Side-chain substitutions in a minibinder against a Bdellovibrionales protein

The site posed a mixed chemical problem: a strand whose backbone needed hydrogen-bond partners lay beside aromatic side chains that favor burial and polar loops that favor water. The target was a sulfatase-modifying factor enzyme-like domain-containing protein from a Bdellovibrionales bacterium, and the binder had 63 residues. All structures and effects on binding described here came from computation, not from measurement.

Target sequence: MPEIMAFPTTQIIYKTIAELANKRFPQKYQIDPDPSYFKGDTRPVEMVSYEDAEEWVDALNDLSEAGEPALQSLIPDHKKGMRYRAFITEAQREYLMQKAKTEDGDSIDEMIKRNDIEKLKQYAAYGRSVDDGTVPIDQLKPLFIDGNPFYGLSGNVWEWIQDAWDGISPLKGGIDPVGTEGPNRVLRGGSWICAAFFLRSDFRHLVSPGNRSSYIGIRLARTAK

Starting binder: MRIEIFLNGKKIMQIIYDGENMIIQEDGELTEEELNISEEIFKEEDEEKIEEFLKERGIEFRR

Predicted starting complex, target first:
């Protein structure tokens, strides 16, 4: 199981890494450091395609290998040479959704089933207008897995998942499986525009890897030791 | 359940419910008009409301 970041990638983290990579490796990278529609340093980055995220994480990994000192302050517990991924697998996302609970033991699905809007809105940004959009990640309460906090697992932005899917075949099982078939990539979690119905753990959105939308972002992970 | 959604004779997305998972799949890159339809679907509270939306807007769909 990789180390999965507690937050969706924020705009300040995305921007800073893009700018560092563009400066340090100008022959290799020309990444747009500020793609997001809803501006804010601690809002999730959005308007990033699967393909954009792949390029950005390649840049992060080059900075990591080079020992870029700024990474220490940007990414918790970063060490030179750590390897990052922009996407977790479908199987890894299922694990998070099955295990993540509030401090008093509620899952997102249980809050939705009870129609507990007052509680659900503390953990998930959803049902918002285009004038409101995403929220800063520090406005949300965390869910916990074995005492480890995770923010925005549901709502705010859909998160790109590594797996490709054809809409028909079962996802492959086994230890850390990766689906590789089909023209689309999986999105999970729901977003700020969604009704609570779409925040359910059994919901998947499948889109072209080139899609850029103000409700799609990423959650960084890295190889565990 | 499976619903195919069309605009101007082109399939733009489908909704699949296999009893365990609900999937909305977009067919390729959507135009702005097609994305607006997708966004309205995400505002609906259940499957029945999604179908009501499609009927009210005269959007072609097939089961």
């Amino acid at each position: 199981m990789p180390e999965i970041m507690a937050f969706p990638t924020t705009q300040i983290i995305y921007k800073t890494i893009a700018e560092l990579a563009n400066k340090r490796f100008p022959q290799k990278y020309q990444i747009d450091p500020d793609p997001s529609y809803f501006k804010g340093d601690t809002r999730p980055v959005e308007m990033v395609s699967y393909e954009d995220a792949e390029e950005w994480v390649d840049a992060l990994n080059d900075l990591s290998e080079a020992g870029e000192p700024a990474l220490q302050s940007l990414i918790p517990d970063h060490k030179k040479g750590m390897r990052y991924r922009a996407f977790i697998t479908e199987a890894q996302r299922e694990y998070l959704m099955q295990k993540a609970k509030t401090e008093d033991g509620d899952s997102i699905d249980e809050m939705i089933k009870r129609n507990d809007i007052e509680k659900l809105k503390q953990y998930a940004a959803y049902g918002r207008s285009v004038d409101d959009g995403t929220v800063p990640i520090d406005q949300l309460k965390p869910l916990f897995i074995d005492g480890n906090p995770f923010y925005g697992l549901s709502g705010n932005v859909w998160e790109w998942i590594q797996d490709a899917w054809d809409g028909i075949s079962p996802l492959k099982g086994g230890i850390d499986p990766v689906g590789t078939e089909g023209p689309n990539r999986v999105l999970r979690g729901g977003s700020w525009i969604c009704a609570a119905f779409f925040l359910r753990s059994d919901f998947r959105h499948l889109v072209s890897p080139g899609n850029r939308s103000s409700y799609i972002g990423i959650r960084l992970a890295r190889t565990a030791k | 359940m499976r619903i195919e959604i069309f605009l101007n004779g082109k399939k733009i997305m489908q909704i699949i419910y296999d009893g365990e998972n609900m999937i909305i799949q977009e067919d390729g890159e959507l135009t702005e008009e097609e994305l607006n339809i997708s966004e309205e679907i995400f505002k609906e509270e259940d499957e029945e409301k999604i179908e009501e939306f499609l009927k009210e807007r005269g959007i072609e769909f097939r089961r």

At the start, the binder's third strand paired with the target backbone, through Met22 to Asp202 and Arg204, and through Ile24 and Glu26 to the stretch from Arg204 to Leu206. Phe42, on the binder's first helix, lay against the target's Trp158, Cys194, Phe198 and His205.

The first variant put lysine in place of Glu20 and leucine in place of Ile41, which sharply reduced predicted affinity. The binder's loop residue 20 still only grazed the target's Asp202, now with Lys172 as well, and helix residue 41 stayed at the margin of Phe198. Such slight contacts did not explain the loss.

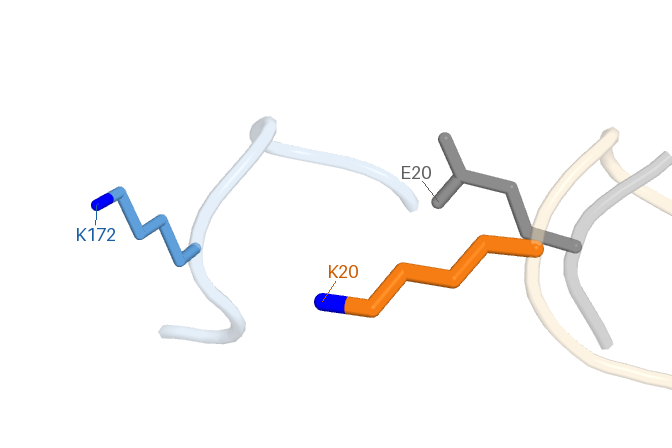
Lysine in place of Glu20 near the target's Lys172, with the old side chain gray, the new one orange and target residues blue. Each close-up shows one of several predicted models, with close polar atoms joined by dashes; the text follows the consensus of the predictions, so the two can differ.

Asparagine in place of Phe42, with valine in place of Ile50, was strongly detrimental to modelled binding. The binder could no longer be placed confidently. Ile50, in the second helix, had only brushed the target's Phe197 and Phe198, so losing the well-packed ring of Phe42 to a small polar amide was the likelier cause, though it was not tested alone.

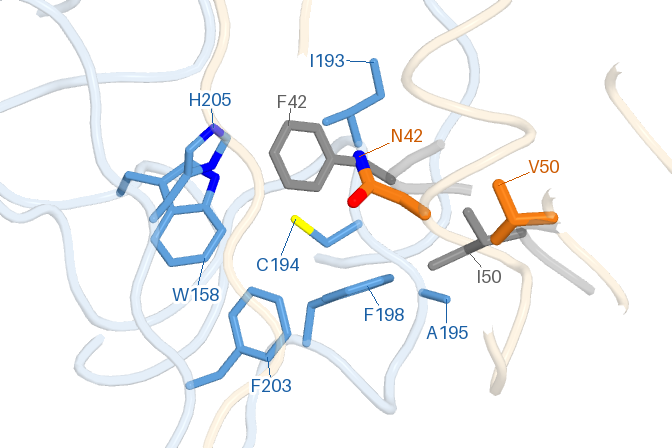
Asparagine in place of Phe42 and valine in place of Ile50, with target residues including Trp158, Cys194, Phe198 and His205.

All told, the variant with threonine in place of Leu35 and phenylalanine in place of Ile50 was predicted to bind about as well as the start. Thr35, in the first helix, kept a faint contact with the target's Tyr215, while Phe50 had no steady partner. Elsewhere, the binder's Glu47 gained a salt bridge to Arg200 and its Lys43 left Ile193, changes that may have offset each other.

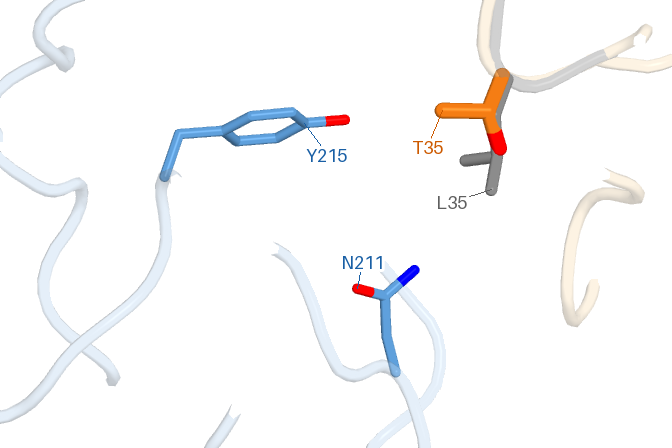
Threonine in place of Leu35, with the target's Asn211 and Tyr215.

When lysine was introduced in place of Leu35, predicted binding improved. Leucine had merely skimmed the target's Asn211 and Tyr215, whereas lysine hydrogen-bonded to the backbone of Arg212. A long side chain ending in a donor apparently suited this loop, which the shorter threonine had not engaged. This became the best design so far.

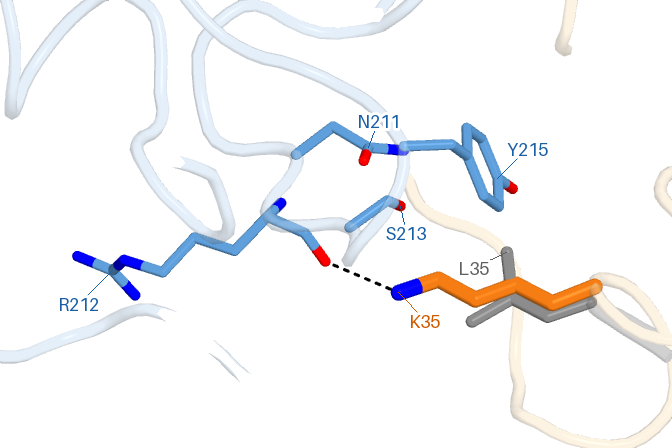
Lysine in place of Leu35, with the target's Asn211, Arg212, Ser213 and Tyr215.

Benchmarked against that design, glutamate in place of Asp18 ranked about equally for predicted binding. The longer loop residue brushed the target's Trp165 and Pro170 as well as Leu171, without gripping any. The binder's Phe42 gained Phe203, while its Asn21 and Ile24 stopped packing against Arg204 and Phe198, respectively. Asp18 was retained.

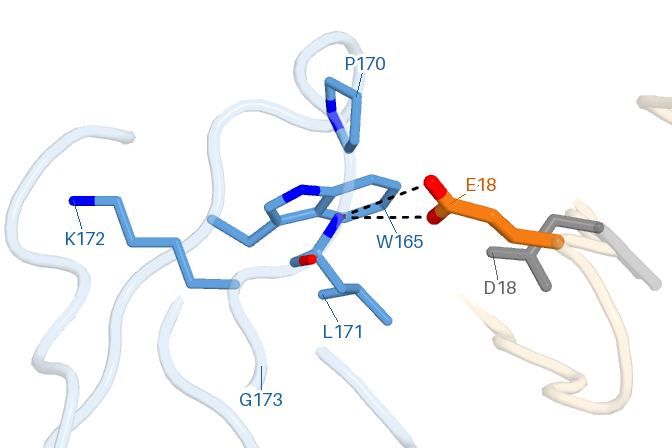
Glutamate in place of Asp18, with target residues including Trp165, Pro170 and Leu171.

In terms of computed binding, lysine in place of Glu20 with arginine in place of Ile24 was a step backward. Arg24 preserved the strand pairing but lost the target's Phe198, and the binder's Glu26 lost its hydrogen bond to His205. A charged group may have fitted poorly among these rings, but Lys20, still peripheral, had already appeared in a weaker variant and could share the blame.

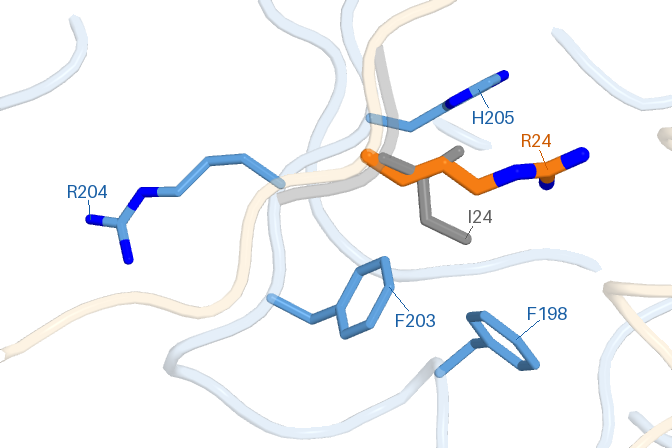
Arginine in place of Ile24, with the target's Phe198, Phe203, Arg204 and His205.

Isoleucine in place of Met22, with threonine in place of Gly28, lowered predicted affinity. Ile22 kept its backbone bonds and its contact with the target's Phe203 but lost Phe197, as did the binder's Glu47. Thr28 added packing against Ser208 from a loop. Methionine's reach may have mattered for spanning both rings, although replacing a flexible glycine could also have had a cost.

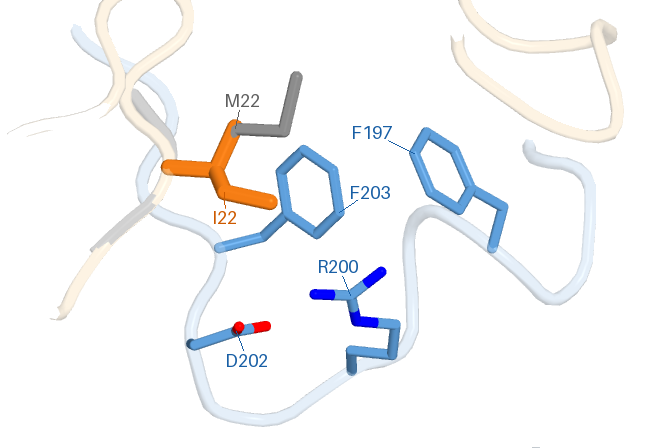
Isoleucine in place of Met22, with the target's Phe197, Arg200, Asp202 and Phe203.

For modelled binding, tyrosine in place of Glu20 with leucine in place of Ile50 was detrimental. Tyr20 only grazed the target's Asp202, and Leu50 made no lasting contact. The binder's Ile24 lost Phe203 and its Lys43 lost Ile193, despite gains elsewhere that included the Glu47 salt bridge to Arg200. Every replacement of Glu20 had accompanied a decline, but always alongside another substitution.

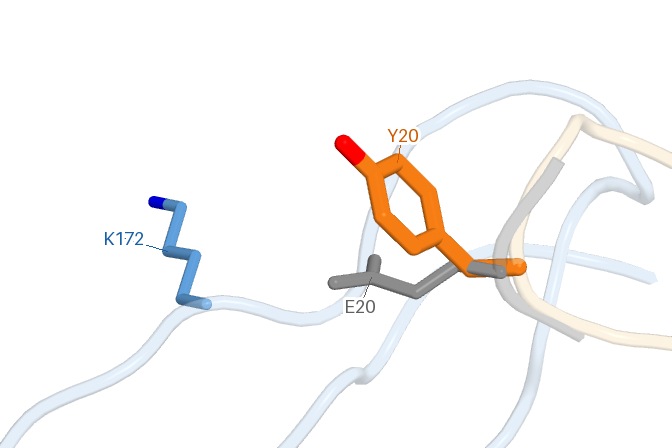
Tyrosine in place of Glu20, with the target's Lys172.

The variant with glutamate in place of both Gln14 and Ser38 was predicted to bind more strongly. Position 14, on the second strand, had no steady target contact before or after. On the first helix, Glu38 reached the fringes of the target's His205 and Tyr215, where serine had found no partner, while the binder's Glu26 gave up its hydrogen bond to His205. These shifts did not clearly explain the gain. Both substitutions were carried forward.

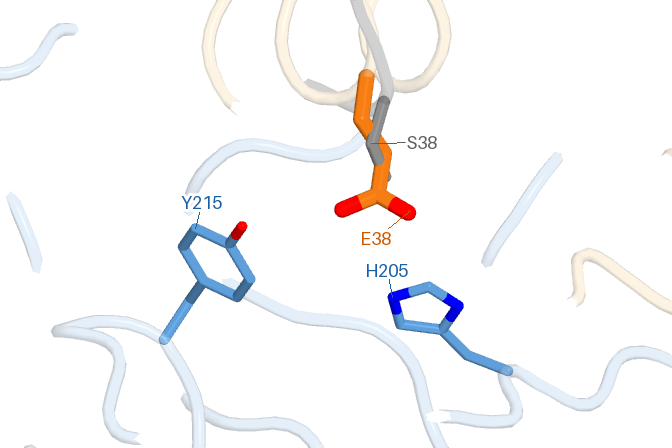
Glutamate in place of Ser38, with the target's His205 and Tyr215.

With serine in place of Glu29 and asparagine in place of Glu39, predicted binding stayed about the same. Ser29 remained at the edge of the target's Ser208, and Asn39 packed against Ile193 and Tyr215 as glutamate had, suggesting that this helix contact did not need a charge. Neither substitution was kept.

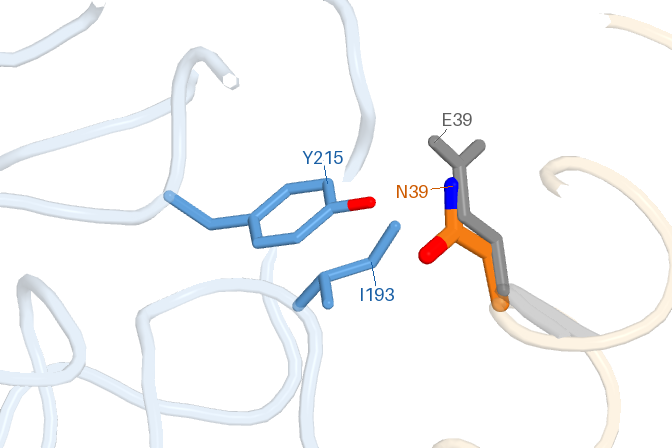
Asparagine in place of Glu39, with the target's Ile193 and Tyr215.

Against the best design so far, tyrosine in place of Glu38 with glutamate in place of Lys43 ranked far lower for predicted binding. Tyr38 both packed against and hydrogen-bonded to the target's His205, but Glu43 barely reached Ile193, where lysine had packed, and the binder's Phe42 also lost contact there. Ring bulk or charge reversal may have unsettled the helix, since other variants had lost either Ile193 contact without such a drop.

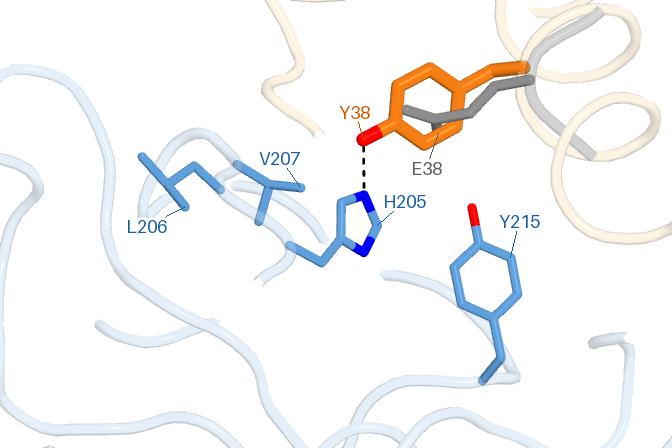
Tyrosine in place of Glu38, with the target's His205, Leu206, Val207 and Tyr215.

Phenylalanine in place of Tyr17, with aspartate in place of Glu26, was an improvement in computed binding. Tyr17, on the second strand, had lacked a steady contact, whereas Phe17 packed against the target's Phe197 and Phe203, plausibly because it had no hydroxyl to bury. The shorter Asp26 kept the backbone bonds to Asn184 and Leu206 and hydrogen-bonded to His205 rather than Asn211. The binder's Met22 gained packing against Arg200 and Asp202 but lost its backbone bond to the latter. Either substitution could have driven the gain, and both were kept.

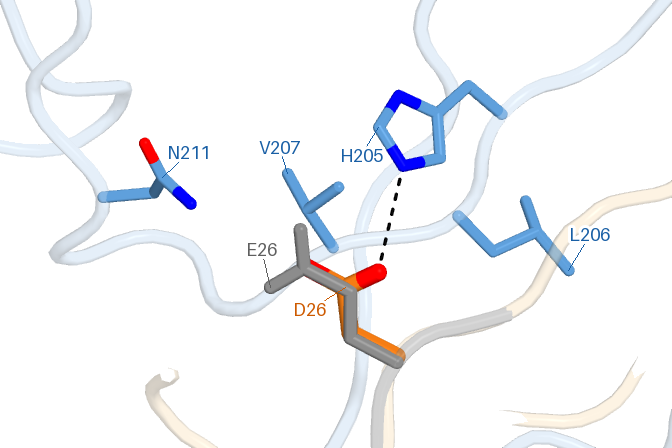
Aspartate in place of Glu26, with the target's His205, Leu206, Val207 and Asn211.

Threonine in place of Ile24, with serine in place of Glu29, greatly reduced predicted affinity. Thr24 hydrogen-bonded to the target's His205 but no longer packed against it or Phe198, and the binder's Phe17 lost both aromatic partners. Ser29, which lost its faint loop contacts, had been tolerated earlier. Suspicion therefore fell on position 24, where a polar group seemed a poor substitute for hydrophobic bulk.

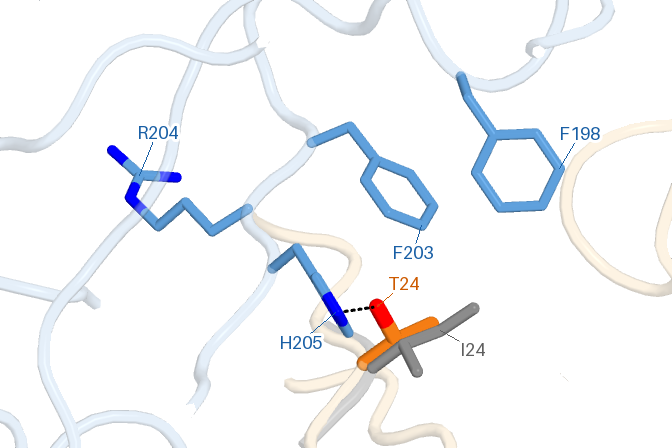
Threonine in place of Ile24, with the target's Phe198, Phe203, Arg204 and His205.

Methionine in place of Glu38, with alanine in place of Asp46, was highly detrimental to modelled binding. No reliable bound arrangement emerged. In the best design so far, Glu38 hydrogen-bonded to the target's His205, a role methionine would fill poorly, while the loop residue Asp46 only brushed Phe197. Because the earlier Ser38 had allowed a complex without that bond, its loss alone seemed an incomplete explanation.

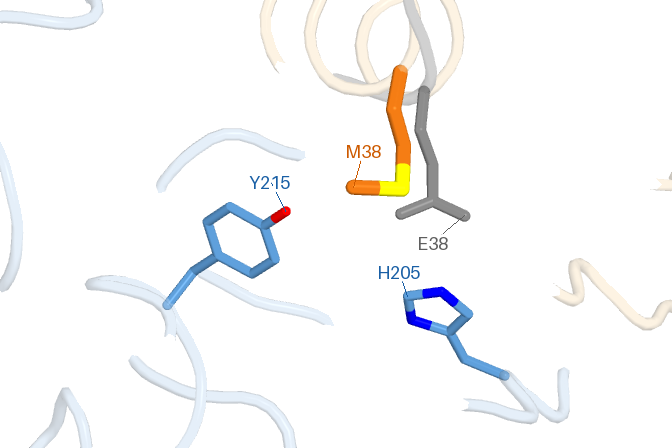
Methionine in place of Glu38, with the target's His205 and Tyr215.

All told, the variant with histidine in place of Glu45 was predicted to bind far more weakly. Both residues only skimmed the target's Ala195 and Phe197, so the local contacts offered no explanation. However, the binder's Phe17 lost Phe197 and Phe203, and its Met22 lost Arg200, hinting that this loop between the helices influenced packing farther away.

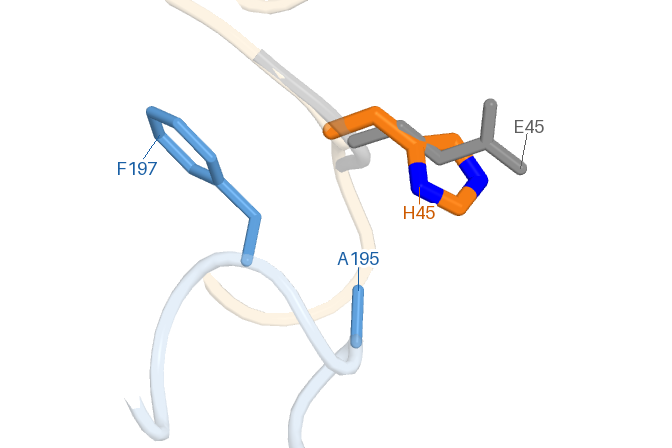
Histidine in place of Glu45, with the target's Ala195 and Phe197.

The best design overall carried Glu14, Phe17, Asp26, Lys35 and Glu38. It ranked far above the start for predicted binding, with a confidently modelled interface.

Final binder: MRIEIFLNGKKIMEIIFDGENMIIQDDGELTEEEKNIEEEIFKEEDEEKIEEFLKERGIEFRR

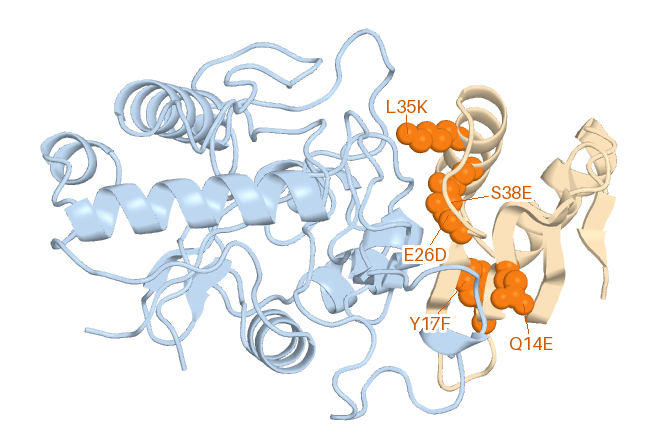
The final complex, with the target pale blue, the binder pale orange and side chains that differ from the start as orange spheres.

The predictions favored a binder strand paired with the target from Arg204 to Leu206, backed by hydrophobic side chains: Phe17 and Met22 against Phe197 and Phe203, Ile24 against Phe198, Phe203 and His205, and Phe42 against Trp158, Cys194 and Phe198. Around this core, they favored hydrogen-bonding side chains, with the binder's Asp26 and Glu38 at the target's His205 and its Lys35 at the Arg212 backbone. They argued against polar residues at binder positions 24 and 42, branching at 22, large nonpolar or aromatic residues at 38, and replacing Glu20, Lys43 or Glu45 despite their peripheral locations. Only the benefit of Lys35 and the cost of His45 were isolated, so the other preferences rested on paired substitutions.